Q: The target is a bacterial Tc1-like transposase DDE domain-containing protein.

Target sequence: MWKKAQPSMDLARLVFIDESGAKTNMTRLYSRAIAGQRAIDDAPSGHWCTTTMISSVRLDGSTACMVVDGATTKDIFEAYVEQILLPTIKAGDIVVLDNLSAHKSQKVRELIESVGAELWYLPAYSPDLNPIEKMWSKIKSILRTLKARTEKALIDAIAKALDTVTANDVKGWFESCGY

Starting minibinder: MEKEIEEKLKDDPEAKRLAKILLRILKKFNLKRVTLFLFDKKSGKKLRKIYIDVEKGGGIIEYTSEDKN

A model of the two together, with the target as the first chain:
């Protein structure tokens, strides 16, 4: 059903939203796995923090990315939609979410519909239909090269990574997902 | 924290509005830090960062924007 509708969609109206995690020691964890050896057990004793990015993306490269410490909750996601996302959308837009239970909120649906937009859910288990997953891939690749060791450095690294996202990138990601 | 938002973002009313929203979210959910990055292609407005951190030093707000010319 979804794949039959993809060629007829007005792509400029689509707004994809998703969440992704980021951590201050991502490069260390990845390097251990790749090297096939255990890391030195006496790594710095500082706490790495779980940081969550919640973002939207449009075909033209427009984004609204909120970053919070810790895991998101349904209530935090609802606040993002109400306070950050809604001012960026207009009547006729189509907001697209993945099929996670945390995103299935009557409040979120009512908020989006209140501005004349529609809410659509991707089919279950369909990350290949979500262009924002490609954006997360690019951002995380850049974060691994920047090797942020503090939370503030991580925020600055995310800023740099987001700066690399171009409208051409996003157009390519939409095309690669069949849009 | 409100006074610091008024002072640091006095010349950017939209960023000031967003910073106040972020502060409310931070307080409502007892978050230690919140950041917003916003790029609107149609307007050309790019808000590189509004970063609010209340864990250390009684609060820190960092703000970076790109001007259109």
């Amino acid at each position: 059903m979804w794949k039959k509708a993809q060629p007829s969609m007005d792509l400029a109206r689509l707004v994809f939203i998703d969440e992704s995690g980021a951590k201050t020691n991502m490069t260390r964890l990845y390097s251990r796995a790749i090297a096939g050896q255990r890391a030195i057990d006496d790594a710095p004793s500082g706490h790495w923090c779980t940081t969550t990015m919640i973002s939207s993306v449009r075909l033209d490269g427009s984004t609204a990315c909120m970053v919070v410490d810790g895991a998101t909750t349904k209530d935090i996601f609802e606040a993002y939609v109400e306070q950050i996302l809604l001012p960026t959308i207009k009547a006729g837009d189509i907001v697209v979410l993945d099929n996670l239970s945390a995103h299935k909120s009557q409040k979120v649906r009512e908020l989006i519909e209140s501005v004349g937009a529609e809410l659509w859910y991707l089919p279950a288990y369909s990350p290949d239909l979500n262009p924002i997953e490609k954006m997360w891939s690019k951002i995380k690749s850049i974060l691994r090269t920047l090797k942020a060791r503090t939370e503030k450095a991580l925020i600055d690294a995310i800023a740099k990574a987001l700066d690399t996202v171009t409208a051409n990138d996003v157009k390519g990601w939409f095309e690669s997902c069949g849009y | 924290m409100e006074k610091e938002i008024e002072e640091k973002l006095k010349d950017d009313p939209e960023a000031k509005r967003l910073a106040k929203i972020l502060l409310r979210i931070l307080k409502k959910f007892n978050l230690k830090r919140v950041t917003l990055f916003l790029f609107d292609k149609k307007s050309g407005k790019k808000l590189r960062k509004i970063y609010i951190d209340v864990e250390k030093g009684g609060g820190i707000i960092e703000y970076t924007s790109e001007d259109k010319n």

All structures and binding outcomes here are predicted rather than measured.

The first variant of the binder carries p.Ile21Glu in helix 2 and p.Leu38Trp in strand 1. Ile21 rests against target Gln83, and Leu38 against target Ala64. What happens?

A: Predicted affinity is essentially unchanged, so the starting sequence remains the best design so far. Glu21 adds a hydrogen bond to target Gln83 and Trp38 still meets target Ala64, suggesting that both sites accept quite different side chains.

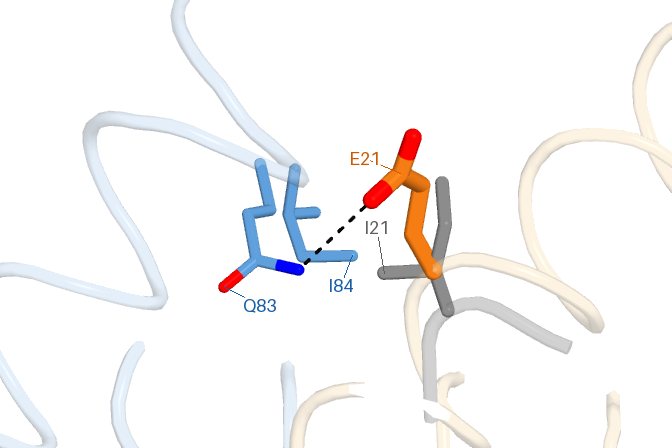
The p.Ile21Glu substitution near target Gln83 and Ile84, with the old side chain gray, the new one orange and target residues blue. The close-ups each come from a single predicted structure, whose polar contacts are dashed; the discussion ignores those that don't recur across predictions.

Q: What about p.Lys41Pro with p.Thr64Ile? The binder's loop residue Lys41 touches target Asp60 and makes a backbone hydrogen bond to target Ser62. Its Thr64, in strand 3, has no lasting contact.

A: Predicted affinity holds level, and neither is kept. Proline, which has no backbone NH, loses the hydrogen bond but lies against both target residues, perhaps compensating. Ile64 stays off the interface.

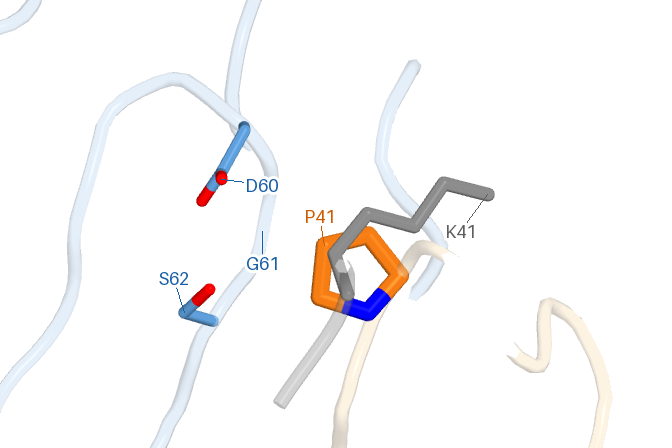
The p.Lys41Pro substitution with target Asp60, Gly61 and Ser62.

Q: In binder strand 2, Lys46 has no stable partner, while Arg48 forms a salt bridge with target Asp163. How do p.Lys46Phe and p.Arg48Leu fare?

A: They leave predicted affinity about the same and are dropped. Neither new residue engages the target, so that salt bridge seems dispensable.

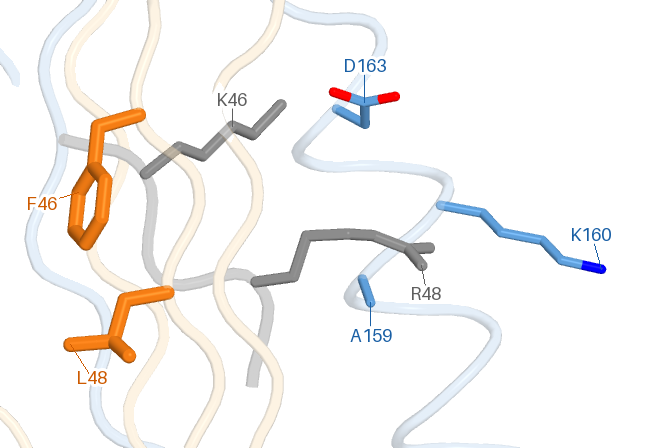
The p.Arg48Leu and p.Lys46Phe substitutions with target Ala159, Lys160 and Asp163.

Q: And p.Leu31Phe with p.Lys46Leu? Leu31 sits in a binder loop against target Val68, and Lys46 is unengaged.

A: There is no real shift in predicted affinity, so neither carries forward. Phe31 extends its contact to target Asp69 and Ile76, while Leu46 finds no partner. A larger hydrophobic residue apparently fits at 31 without adding much.

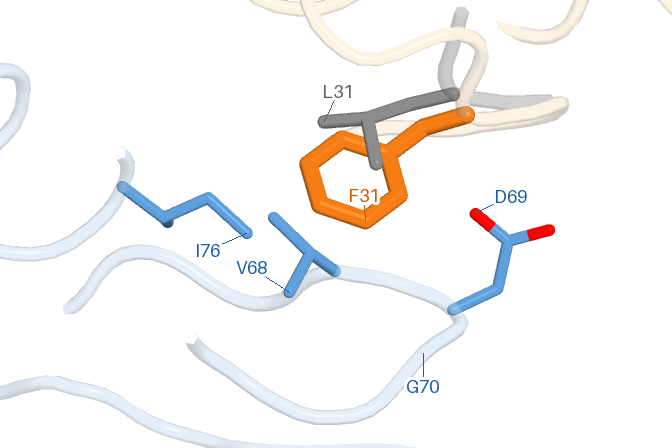
The p.Leu31Phe substitution with target Val68, Asp69, Gly70 and Ile76.

Q: What comes of p.Ile21Val and p.Lys41Met, replacing the residues that meet target Gln83 and target Asp60 and Ser62, respectively?

A: Predicted affinity stays about where it is, and the variant is set aside. Val21 still touches target Gln83. Met41 keeps lysine's contacts and adds target Gly61 and Ala167, with no evident benefit in this pairing.

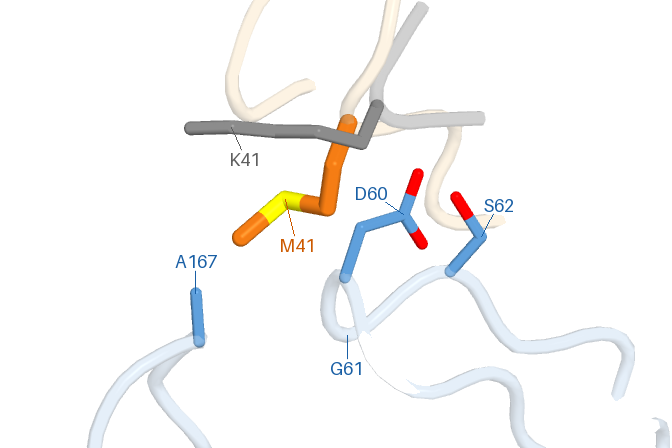
The p.Lys41Met substitution with target Asp60, Gly61, Ser62 and Ala167.

Q: Binder Leu22, in helix 2, grazes target Met66 and Ile84, and binder Leu31 contacts target Val68. What do p.Leu22Glu and p.Leu31Glu do?

A: Predicted affinity decreases sharply, and both are discarded. The binder cannot be placed reliably, so its new contacts are unknown. Charges in these nonpolar surroundings could disrupt the interface or the binder's own fold, and either substitution might be responsible.

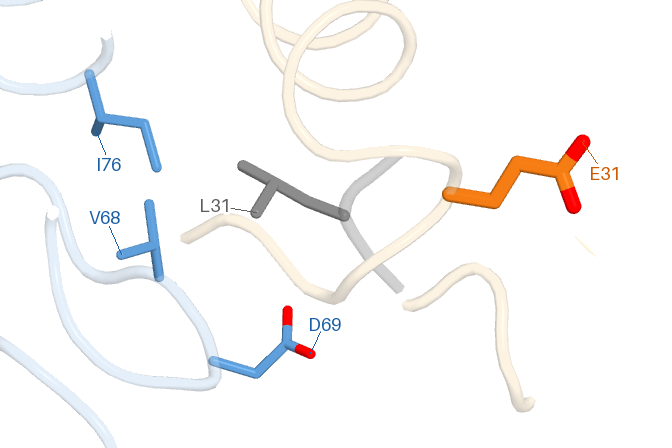
The p.Leu31Glu substitution, overlaid on the earlier design's pose, with target Val68, Asp69 and Ile76.

Q: How about p.Arg33Gln and p.Phe37Leu in strand 1? Arg33 forms a salt bridge with target Glu151 and a backbone hydrogen bond to target Asp69. Phe37 pairs its backbone with target Cys65 and nestles among target Val67, Ile158, Ala159 and Leu162.

A: The predicted affinity is comparable, and neither is adopted. Gln33 hydrogen-bonds to both of arginine's partners. Leu37 keeps the backbone pairing and contacts with target Ile158, Ala159 and Leu162, probably covering enough of that hydrophobic patch.

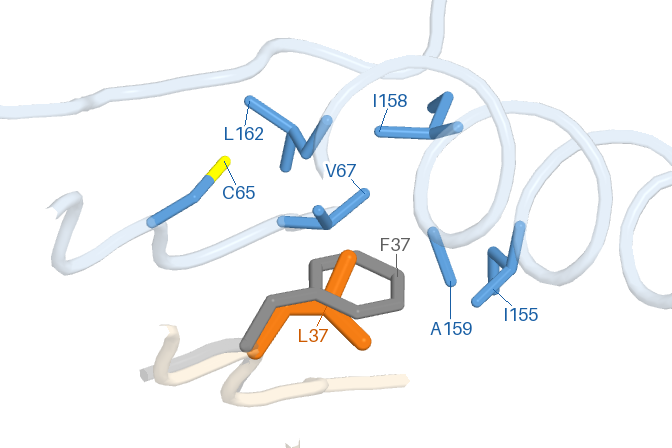
The p.Phe37Leu substitution with target Cys65, Val67, Ile158, Ala159 and Leu162.

Q: The binder's loop residue Lys32 bonds through its backbone to target Asp69, and its Leu38 touches target Ala64. What follows from p.Lys32Ala with p.Leu38Phe?

A: Little changes in predicted affinity, so the starting design stays. Both new residues only brush the target. Added contacts from binder Leu36 and Phe37 may make up the difference.

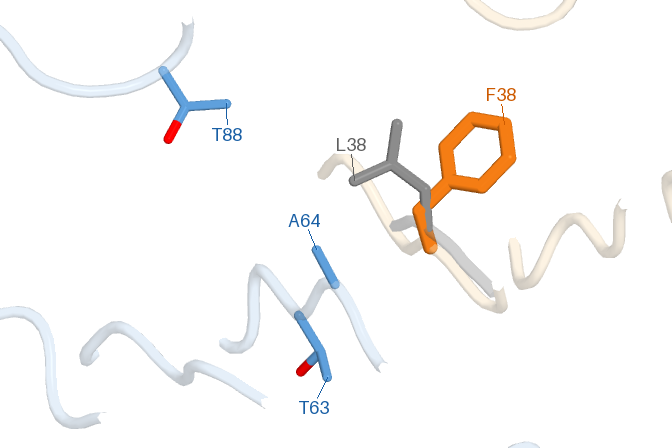
The p.Leu38Phe substitution with target Thr63, Ala64 and Thr88.

Q: And p.Leu22Asn with p.Phe37His? Leu22 lightly touches target Met66 and Ile84, while Phe37 occupies the hydrophobic patch.

A: A large decrease in predicted affinity rules this variant out. His37 keeps its backbone pairing and hydrogen-bonds to target Asp163, but retains only Leu162 from the target patch. Asn22 has no lasting contact. Uncovering the patch is a plausible cause, although both variants with a polar residue at 22 fare badly, so that position may contribute.

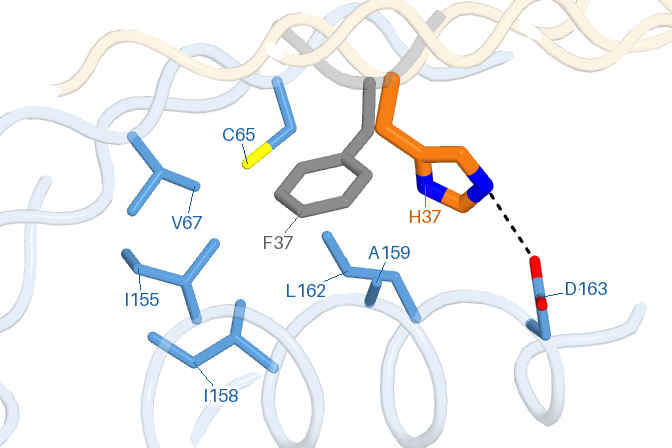
The p.Phe37His substitution with target Cys65, Val67, Ile158, Ala159, Leu162 and Asp163.

Q: Binder Leu36, in strand 1, meets target Ile84, and binder Lys49, in strand 2, forms a salt bridge with target Asp156. What of p.Leu36Met and p.Lys49Gln?

A: Predicted affinity is steady, and neither is retained. Met36 preserves the hydrophobic contact. Gln49 loses the salt bridge, which seems to matter little.

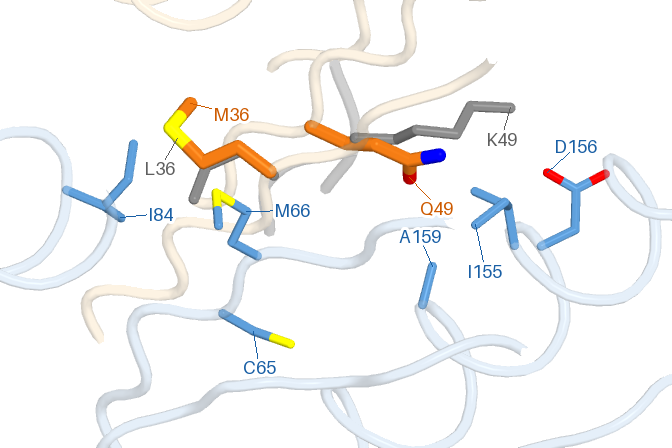
The p.Lys49Gln and p.Leu36Met substitutions with target Met66, Ile84, Ile155, Asp156 and Ala159.

Q: What about p.Phe29Leu with p.Glu62Arg? Phe29, in helix 2, lies against target Asp75, Ile76 and Ala79. Glu62, in strand 3, pairs with target Lys152.

A: With predicted affinity much the same, both are left behind. Leu29 still reaches target Asp75 and Ile76. Arg62 sits near the like charge of target Lys152 but forms a salt bridge with target Asp156, possibly offsetting the repulsion.

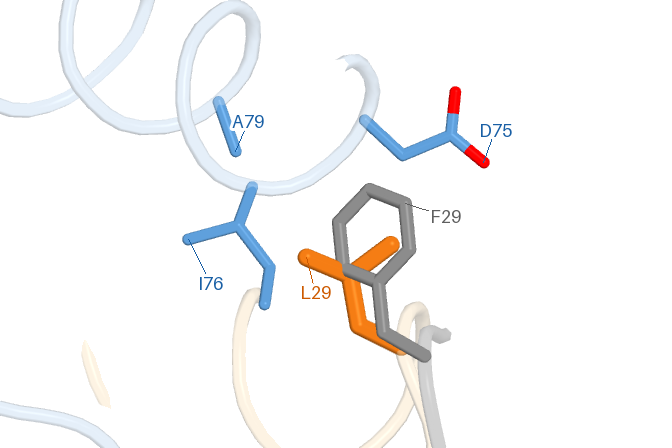
The p.Phe29Leu substitution with target Asp75, Ile76 and Ala79.

Q: In binder strand 1, Arg33 engages target Asp69 and Glu151, and Asp40 skims target Ser62. How do p.Arg33Tyr and p.Asp40Thr do?

A: Predicted affinity decreases, so they are dropped. Tyr33 hydrogen-bonds to target Thr51 and reaches target Val68 and Ile155, while Thr40 remains marginal. The salt bridge is gone, but glutamine at 33 manages without it, so the ring's bulk or the change at 40 is a likelier cause.

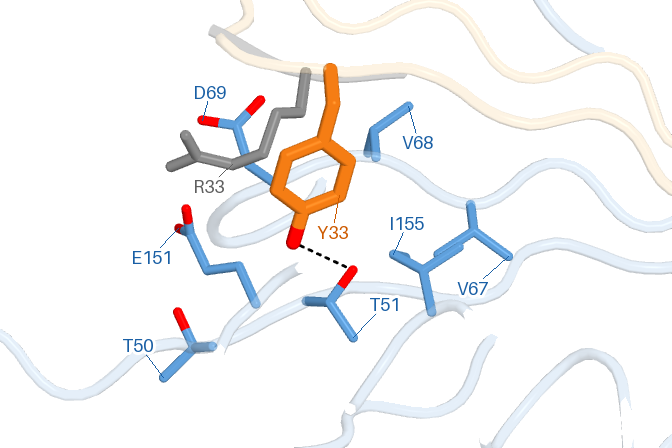
The p.Arg33Tyr substitution with target Thr51, Val68, Asp69, Glu151 and Ile155.

Q: And p.Arg33Trp with p.Lys49Asn, replacing the salt-bridge partners of target Glu151 and Asp156?

A: This pair also decreases predicted affinity and is not kept. Trp33 spreads over target Thr51, Val67, Val68, Asp69 and Ile155 and hydrogen-bonds to target Glu151, while Asn49 hardly reaches the target. Since glutamine is tolerated at either position, a bulky ring at 33 is the common suspect, though the contacts do not show why.

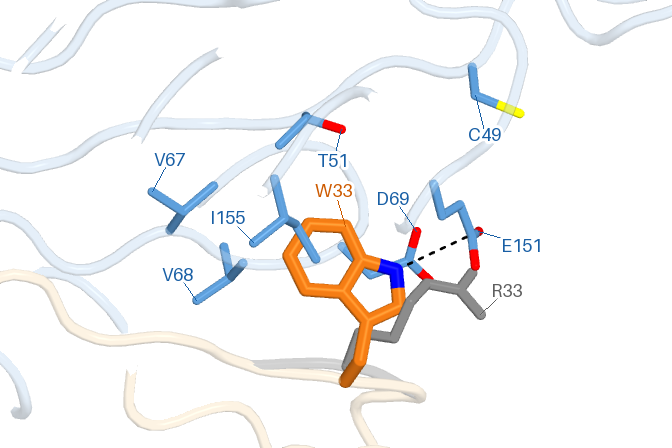
The p.Arg33Trp substitution with target Thr51, Val67, Val68, Asp69, Glu151 and Ile155.

Q: Binder Tyr51, in strand 2, leans on target Ile155, while binder Ile60, in strand 3, has no regular contact. What happens with p.Tyr51Ile and p.Ile60Glu?

A: Predicted affinity scarcely moves, and the starting design stands. Neither new residue holds a target contact, suggesting that the tyrosine contributes little.

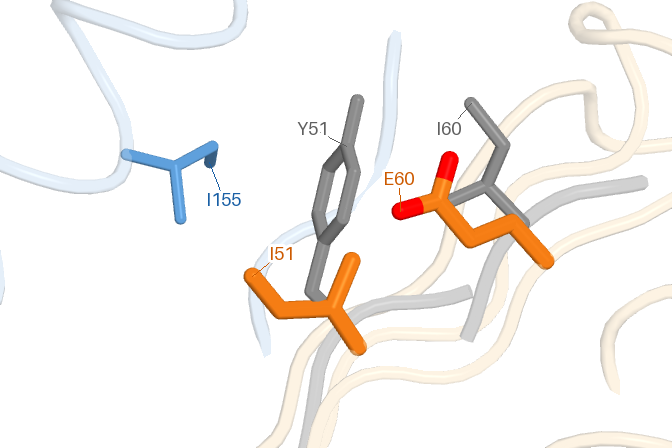
The p.Tyr51Ile and p.Ile60Glu substitutions with target Ile155.

Q: What about p.Phe39Ile with p.Asp53Glu? Phe39, in strand 1, pairs its backbone with target Thr63. Asp53, in strand 2, is off the interface.

A: Predicted affinity increases, making this the best design so far. Ile39 keeps the backbone bond and now also packs against target Thr63, while Glu53 stays unengaged. Binder Ile25, Leu36 and Leu47 gain contacts too. Beta-branched isoleucine suits a strand and may seat this one better, though the two substitutions are not tested separately.

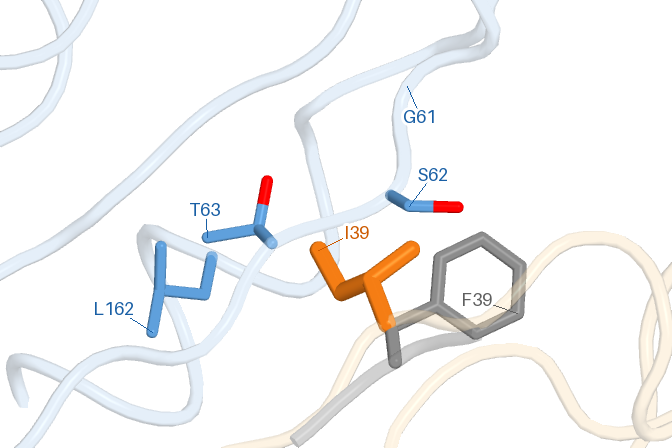
The p.Phe39Ile substitution with target Gly61, Ser62, Thr63 and Leu162.

Q: In that design, binder Lys32 just brushes target Asp69, and binder Leu38 meets target Ala64. What do p.Lys32Leu and p.Leu38Tyr do?

A: They decrease predicted affinity and are discarded. Leu32 gains packing and a backbone hydrogen bond with target Asp69, and Tyr38 adds target Thr88. However, binder Leu22 and Ile25 lose their contacts, hinting that helix 2 shifts. Other aromatics at 38 are tolerated in the starting design, so size alone is an unconvincing explanation.

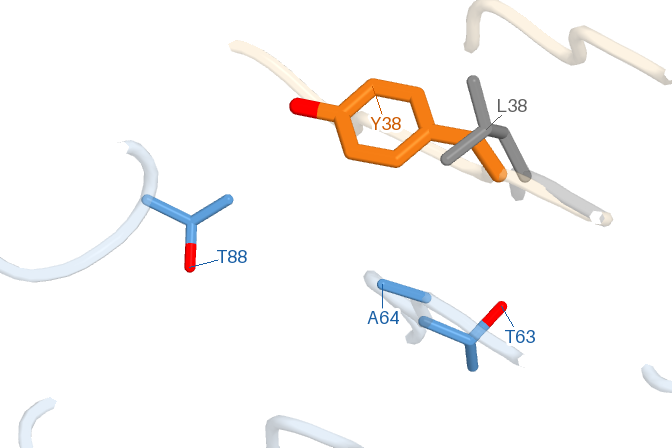
The p.Leu38Tyr substitution with target Thr63, Ala64 and Thr88.

Q: How about p.Val34Met with p.Glu62Gln? Val34, in strand 1, contacts target Met66, and Glu62 forms a salt bridge with target Lys152.

A: Predicted affinity decreases, so neither goes forward. Met34 reaches target Met66 and Val68, while Gln62 gives up the bridge. Since arginine at 62 is tolerated in an earlier variant, flexible methionine may be the poorer fit, but the cause remains uncertain.

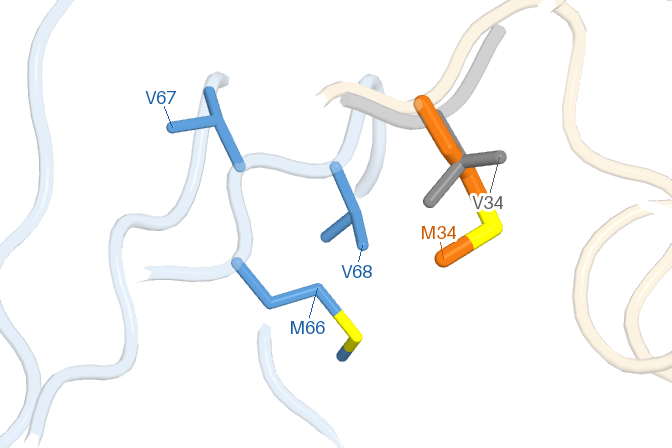
The p.Val34Met substitution with target Met66, Val67 and Val68.

Q: And p.Val34Ile with p.Lys41Met? Here Val34 touches target Met66, and Lys41 touches target Asp60.

A: Predicted affinity increases, and both are kept. Ile34 meets target Met66 and Val68, as methionine does, but preserves valine's beta branching. Met41 settles against target Gly61, Val165, Thr166 and Ala167, and binder Lys45 gains hydrogen bonds to the target backbone. Met41 brings no gain in its earlier pairing, so the benefit may come from Ile34 or depend on the new surroundings.

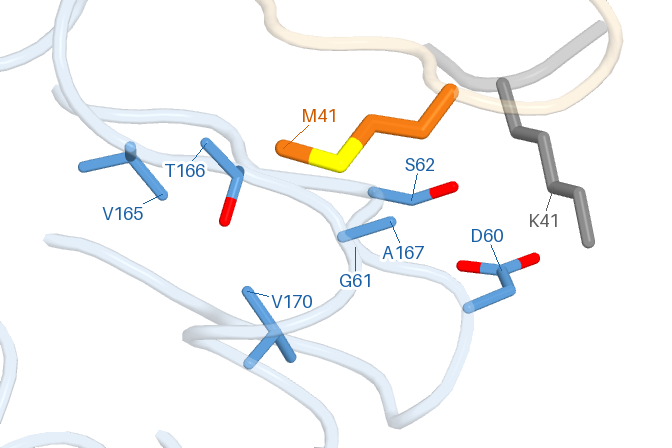
The p.Lys41Met substitution with target Asp60, Gly61, Val165, Thr166 and Ala167.

Q: Which design is best overall?

A: The one carrying p.Val34Ile, p.Phe39Ile, p.Lys41Met and p.Asp53Glu. Its predicted affinity is far above the starting design's, and its interface is modelled with confidence.

Final sequence: MEKEIEEKLKDDPEAKRLAKILLRILKKFNLKRITLFLIDMKSGKKLRKIYIEVEKGGGIIEYTSEDKN

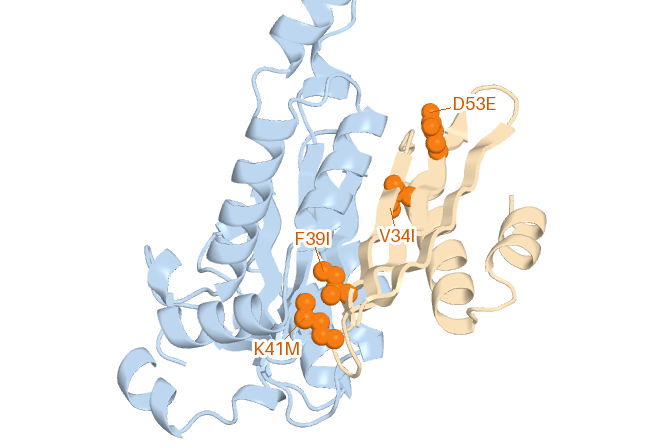
The whole final complex, with the target pale blue, the binder pale orange and the substituted side chains as orange spheres.

Q: What does this target want from a binder?

A: The predictions favor a strand whose positions 35, 37 and 39 pair with the backbone of target Val67, Cys65 and Thr63. Along it, they favor isoleucine at 34 and 39, a hydrophobic residue at 36, and phenylalanine or leucine at 37 against target Ile158, Ala159 and Leu162. Nonpolar binder residues at 22, 29 and 31 flank this strand, and methionine at 41 extends the contact. Individual salt bridges appear replaceable.

The predictions most disfavor variants that put polar or charged residues at binder positions 22, 31 and 37. Aromatics at 33 and methionine at 34 also accompany losses despite touching more of the target, although each of these lessons rests on paired substitutions.